# Fitting a nanobody to an MmcQ/YjbR protein

The surface this nanobody covers is mostly helical, a mix of nonpolar, polar and charged side chains on a bacterial MmcQ/YjbR family DNA-binding protein.

Target sequence: MDLERARRFALSLPEAAEAPHFNYTSFRVAGKIFATAPPEGTHLHVFVDEEQREAALAIEPGFLEKLHWGKQVLGLRVTLAKAKPKFVESLLRQAWARKAPKRLL

Starting binder: QVQLVESGGGLVQAGGSLRLSCAASGSIENALFTGWYRQAPGKQRELVAAIVVDGTIYYADSVKGRFTLSRDNAKNTVYLQMNSLKPEDTAVYYCNVWALKTYWGQGTQVTVSS

Predicted complex (target, then binder):
């Protein structure tokens, strides 16, 4: 898949918004980031919890890796060119749901 | 709100078979993930098998060829057929569903004697 498909799906989620985050694009709900994209357009960063991350890595190691921030692992790094679109879209929905207000769930 | 009820656990001799069931109180067809984890005493919980929304079925290497995951959408039920059971398969088995919320069953004990 490509970044534009991921972007369209992220923005299709209730009250999702796009905003700059340093040199990355961010996708937010209620001001909270659930995903980011580096400027090269080759990768997507999706902020799921630890259990979701480990399961996704076991299932689809071909296009997923841990997203590191210093010593912390914040989520998943997606290689978009290799990614299965429905899997990534479902990860985006999970990440959005972790940040969304209860009224949207 | 989805409730998950596991059944089918028990005591079995090595080489034997068990079939686990997980009945959901509502539709789970749109879940990212529907599947089974297991946790042995003193160990971290591990993913055993899953059906994901894109149709992929995942099995842990330790169970490939022995376990079969299936789903009956009309009954909102997921099954884990466990054949050629080994003592190392002994664990509490948990049904798990990732929808907008993450749902867990209460767990069902599987004990495999040598």

Numbering is sequential along each chain, with no antibody scheme. All structures and outcomes here are computed predictions, so real binding may differ. Each variant mutates the baseline, the best binder so far.

## The CDR3 and CDR2 edges

Problem: Binder Leu100 in CDR3 touches target Arg93 and Leu105. Would you expect L100R to destabilise the complex?

Solution: No, predicted stability stays about the same, and the baseline stands. Arg100 keeps target Leu105 and hydrogen-bonds to the backbone of neighbouring Leu104, perhaps offsetting the lost Arg93 contact.

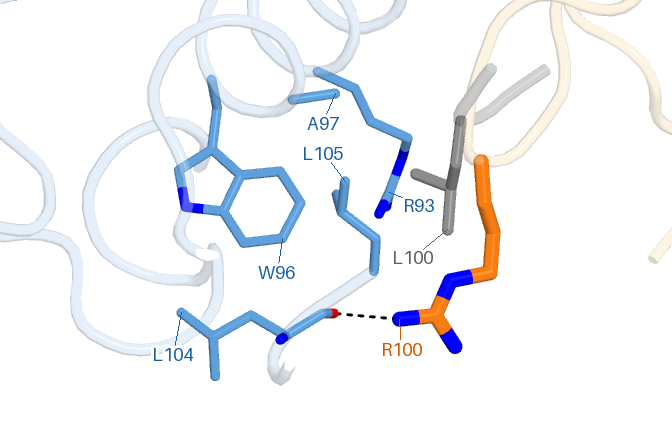
L100R near target Arg93, Leu104 and Leu105, with the old side chain gray, the new one orange and target residues blue. In every panel, a dashed line is a polar contact in that particular model; the discussion ignores those that don't recur across predictions.

Problem: Binder Tyr58 in CDR2 rests against target Ala58 and Ile59. Can you order Y58F without losing predicted binding?

Solution: Yes, binding is expected to hold steady. Phenylalanine keeps both contacts, suggesting the hydroxyl adds little. The baseline retains tyrosine.

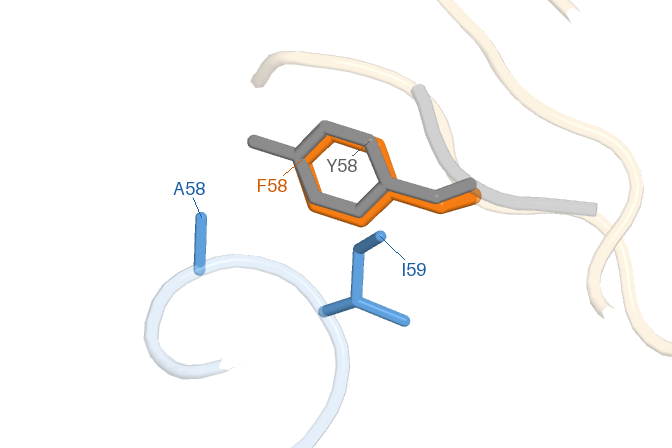
Y58F beside target Ala58 and Ile59.

Problem: Binder Val52 in CDR2 touches target Ile59 and Phe87, while Lys101 in CDR3 has no steady partner. Does V52I/K101L hold the modelled target more firmly?

Solution: Yes, it is predicted to, and it becomes the baseline. Ile52 keeps valine's partners, Leu101 reaches target Leu105, and binder Thr102 gains a hydrogen bond to target Gln94. Extra nonpolar contact may help, though neither mutation is tested alone.

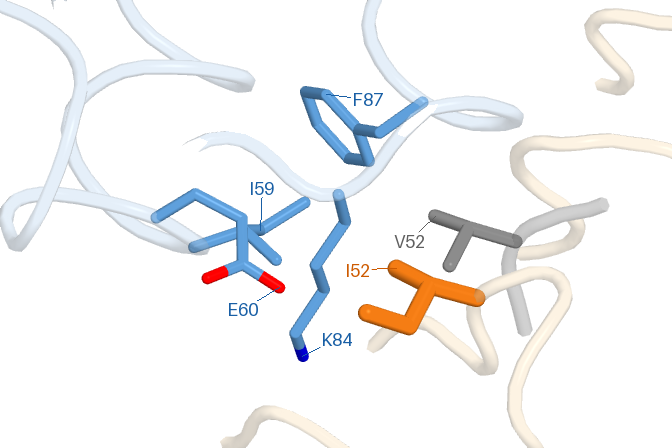
V52I beside target Ile59 and Phe87.

## Around the target's glutamines

Problem: In CDR3, Trp98 lies against target Gln52 and Ala55, and Thr102 hydrogen-bonds to target Gln52 and Gln94. Pick the word for predicted binding with W98L/T102N: stronger or weaker?

Solution: Far weaker in prediction, so the baseline stays. No reliable pose emerges, leaving no new contacts to interpret.

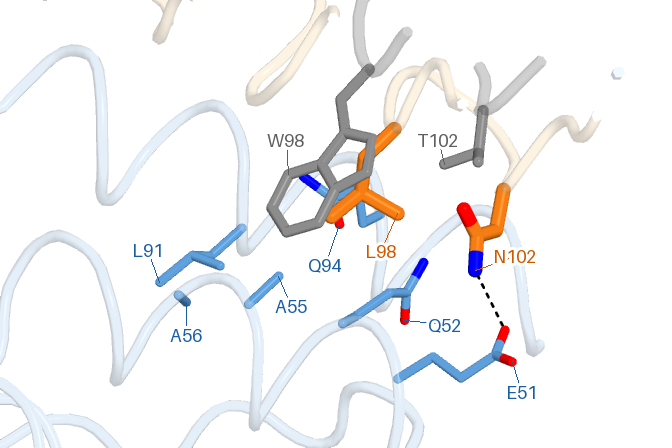
W98L/T102N with target Gln52, Ala55 and Gln94.

Problem: Y58V/T102V replaces the binder's ring on target Ala58 and Ile59 and its threonine bonded to target Gln52 and Gln94. Would you expect it to destabilise the complex?

Solution: Yes, severe destabilisation is predicted, and the variant is dropped. It cannot be placed confidently. Thr102 changes in both this variant and the previous one, hinting that its hydrogen bonds matter, but a ring is also lost each time.

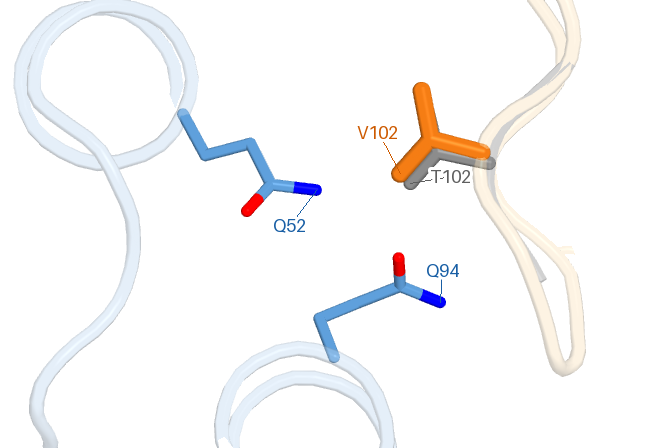
T102V laid onto the earlier pose, near target Gln52 and Gln94.

Problem: Binder Trp98 touches target Gln52 and Ala55, and binder Ala99 makes a backbone hydrogen bond to target Gln94. Can you order W98N/A99Y without losing predicted binding?

Solution: No, binding is expected to drop, so the baseline stays. Both new residues bond to target Gln94, but position 98 loses its packing, and binder Leu101 leaves target Leu105. A small amide may be a poor substitute for tryptophan's broad face, though Tyr99 could contribute.

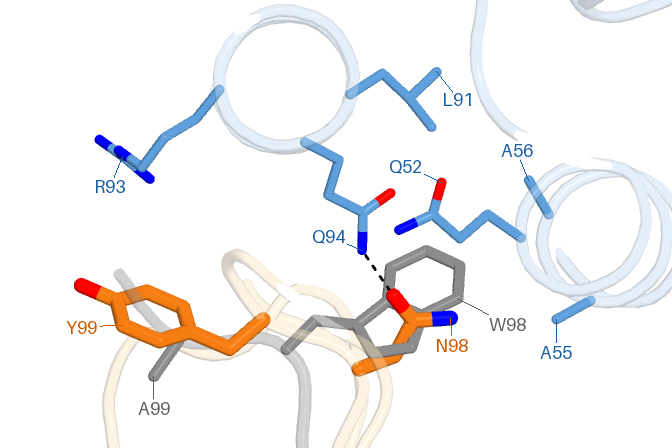
W98N/A99Y near target Gln52, Ala55 and Gln94.

Problem: Binder Ala99 meets target Gln94 through a backbone hydrogen bond. Does A99L alone leave the modelled target more firmly bound?

Solution: Yes, firmer binding is predicted, and Leu99 joins the baseline. The backbone bond persists and no contact is added, so the contacts do not explain the gain.

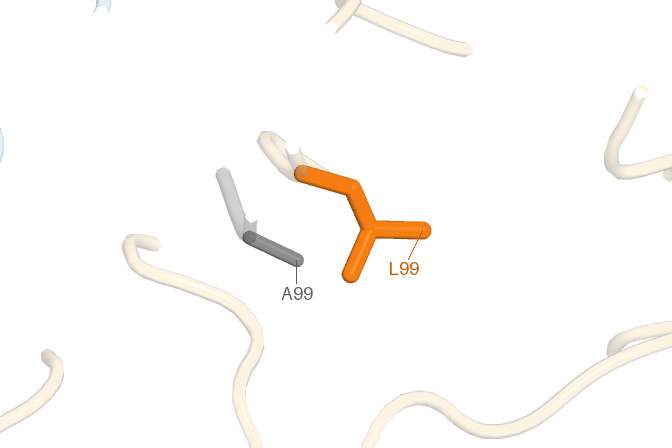
A99L, with no target residue close enough to draw.

## CDR1, CDR2 and their neighbours

Problem: Binder Asp54 in CDR2 sits near the likewise negative target Glu60. Is predicted binding with D54V stronger or weaker?

Solution: Much weaker in the model, so Asp54 stays. Valine removes the like-charge pairing and touches target Lys86, neither of which explains the loss. Perhaps aspartate suits the loop in this pose.

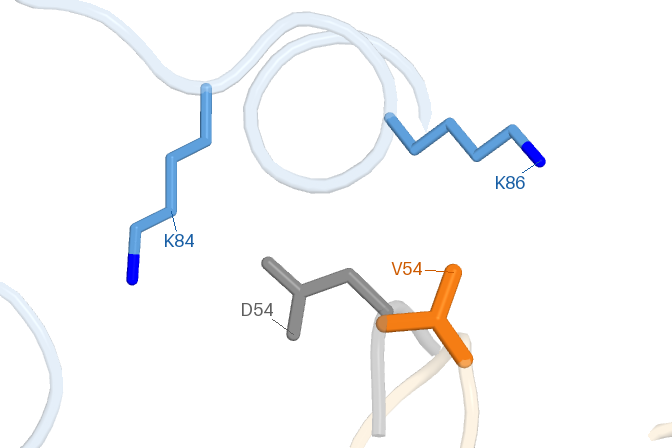
D54V near target Lys84 and Lys86.

Problem: Binder Leu32 in CDR1 touches target Ser90, Arg93 and Gln94, and binder Trp98 covers target Gln52, Ala55 and Gln94. Would you expect L32S/W98H to destabilise the complex?

Solution: Yes, predicted stability falls, and neither mutation is kept. Ser32 hydrogen-bonds to target Gln94, but His98 retains only target Gln52, and binder Leu99 loses its backbone bond. The smaller, polar side chains probably sacrifice too much packing.

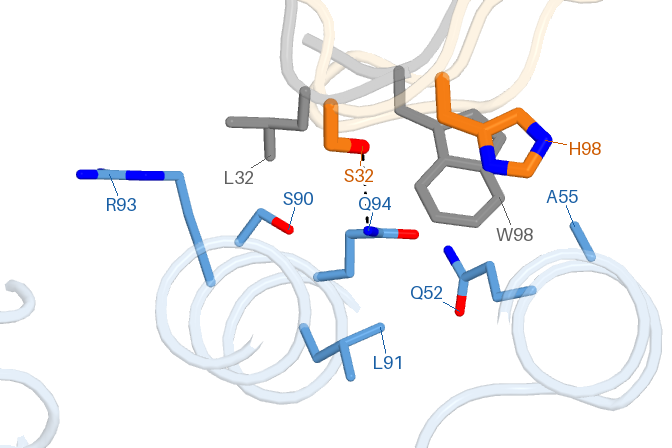
L32S/W98H near target Gln52, Ser90 and Gln94.

Problem: Binder Leu32 contacts target Ser90, Arg93 and Gln94, while Ala50 in CDR2 just grazes target Ile59. Can you order L32W/A50T without losing predicted binding?

Solution: No, a steep drop is expected, and the baseline stands. Trp32 spreads over target Phe87, Ser90, Leu91 and Gln94, and Thr50 meets target Ile59, but binder Trp98 loses target Gln94. The added bulk may disturb the surrounding fit.

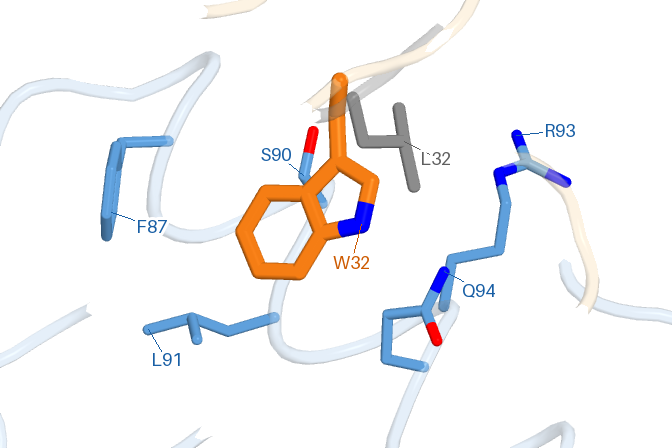
L32W among target Phe87, Ser90, Leu91 and Gln94.

Problem: Binder Tyr58 touches target Ala58 and Ile59, and binder Leu99 has a backbone bond to target Gln94. Does Y58F/L99D hold the modelled target more firmly?

Solution: No, far less firmly by prediction, so it is set aside. Both positions keep their contacts. Since Y58F was neutral earlier, suspicion falls on Asp99, whose charge may be poorly accommodated.

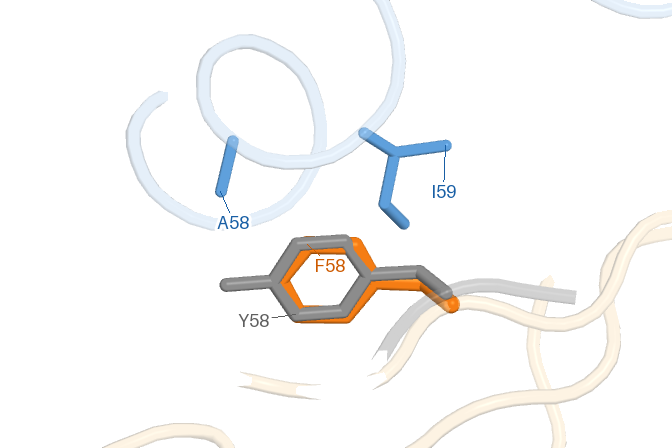
Y58F against target Ala58 and Ile59.

Problem: Phe33 in CDR1 rests on target Ala55 and Ile59, and binder Leu101 on target Leu105. Which word fits predicted binding with F33S/L101V: stronger or weaker?

Solution: Weaker, by a wide computed margin, and the baseline stays. There is no dependable pose, though shrinking both nonpolar side chains plausibly removes needed packing.

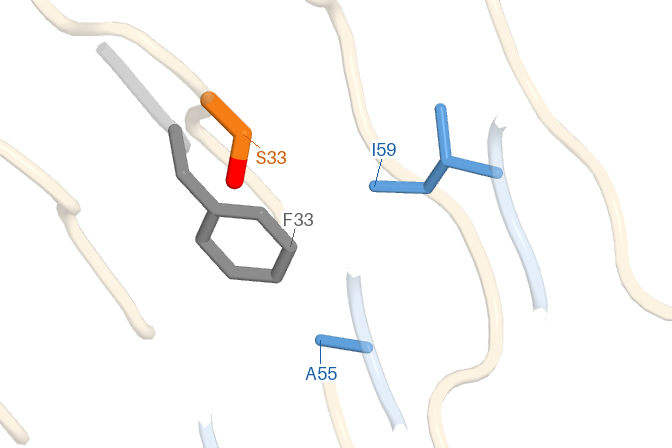
F33S with target Ala55 and Ile59.

Problem: Binder Asp54 lies near target Glu60, and binder Leu101 touches target Leu105. Would you expect D54F/L101I to destabilise the complex?

Solution: Yes, the predicted loss is large, and the variant is discarded. Phe54 meets target Lys86, while Ile101 keeps target Leu105. The resemblance to D54V points tentatively to position 54.

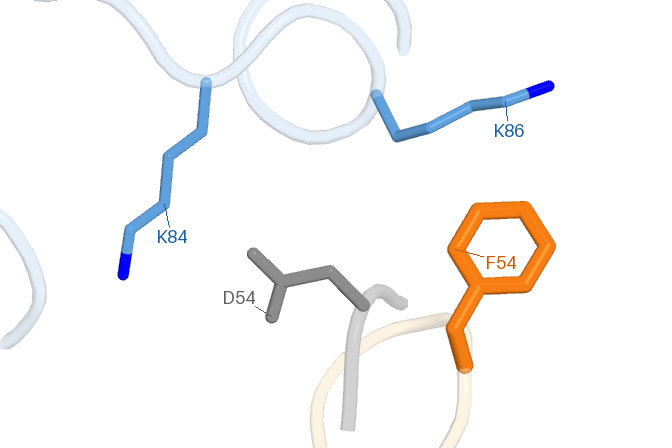
D54F near target Lys84 and Lys86.

## Around target Ile59 and Phe87

Problem: In CDR2, Ile52 touches target Ile59 and Phe87, and Val53 touches target Lys86. Can you order I52S/V53L without losing predicted binding?

Solution: Yes, binding is expected to improve, and this becomes the baseline. Ser52 keeps only target Ile59, and Leu53 has no steady partner. However, the pose shifts, bringing binder Leu32 onto target Lys86 and Phe87, and binder Trp98 onto target Ala56. This reseating may explain the gain.

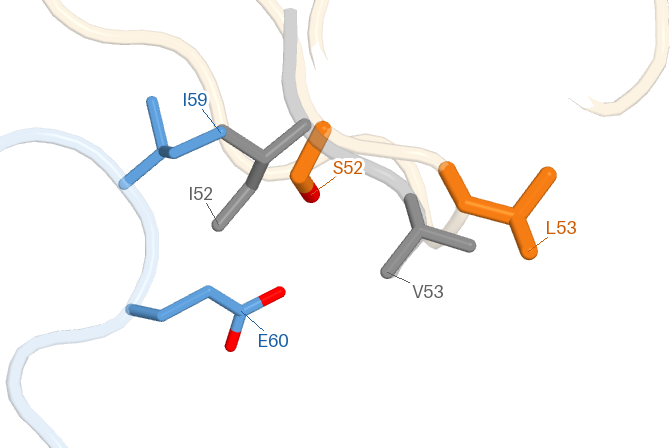
I52S/V53L near target Ile59 and Glu60, with the old binder laid onto the new pose.

Problem: Binder Phe33 sits against target Ala55 and Ile59. Does F33I leave the modelled target more firmly bound?

Solution: No, a looser hold is predicted, so Phe33 stays. Ile33 adds target Ala56 and Phe87, but the pose moves, separating binder Tyr37 from target Glu51 and binder Trp98 from target Phe87. The aromatic ring may seat the binder better.

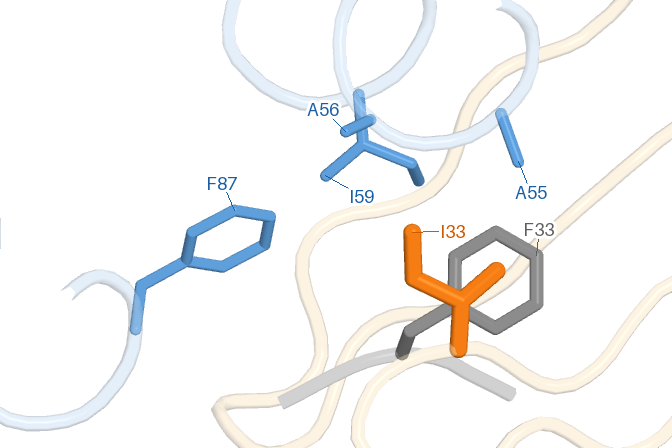
F33I among target Ala55, Ala56, Ile59 and Phe87.

Problem: Binder Asp54, still near target Glu60, now forms a salt bridge with target Lys84. Binder Leu100 touches target Phe9 and Arg93. Is predicted binding with D54V/L100G stronger or weaker?

Solution: Stronger in the model, and both mutations are kept. The pose shifts again, with Val54 against target Lys84, Lys86 and Phe87, and Gly100 making a backbone hydrogen bond to target Gln94. D54V alone fared badly earlier, so glycine's flexibility, the altered CDR2, or both may let valine fit.

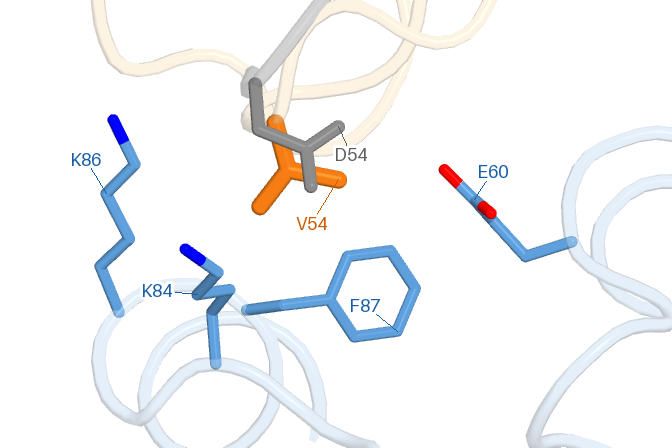
D54V near target Lys84, Lys86 and Phe87, with the old binder laid onto the new pose.

## The whole interface

This last variant is the best overall, predicted to bind far better than the start. It carries V52S/V53L/D54V/A99L/L100G/K101L.

Final binder: QVQLVESGGGLVQAGGSLRLSCAASGSIENALFTGWYRQAPGKQRELVAAISLVGTIYYADSVKGRFTLSRDNAKNTVYLQMNSLKPEDTAVYYCNVWLGLTYWGQGTQVTVSS

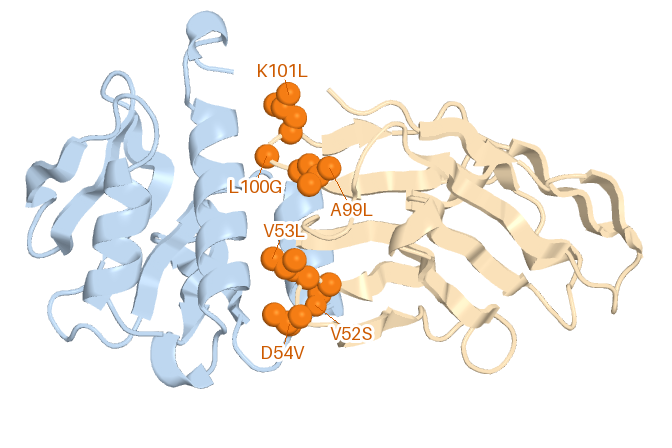
The final complex, with the target pale blue, the binder pale orange and side chains that differ from the start as orange spheres.

The predictions favor nonpolar cover for target Ala55, Ile59, Phe87 and Leu91, supplied by binder Leu32 and Leu47 and aromatic rings at 33, 58 and 98. Polar partners surround this patch: binder Arg45 pairs with target Glu51, binder Ser52 and Thr56 bond to target Glu60, and binder Thr102 bonds to target Gln52 and Gln94. The CDR3 backbone also holds that Gln94.

They also favor leucine at binder position 99, while Val54 succeeds only alongside Gly100 and the remodelled CDR2. They disfavor variants that shrink the rings, replace Thr102, add bulk at 32 and 50 together, or put aspartate at 99. Extra contacts or the removal of a like-charge pair count for little unless the whole pose accommodates the change.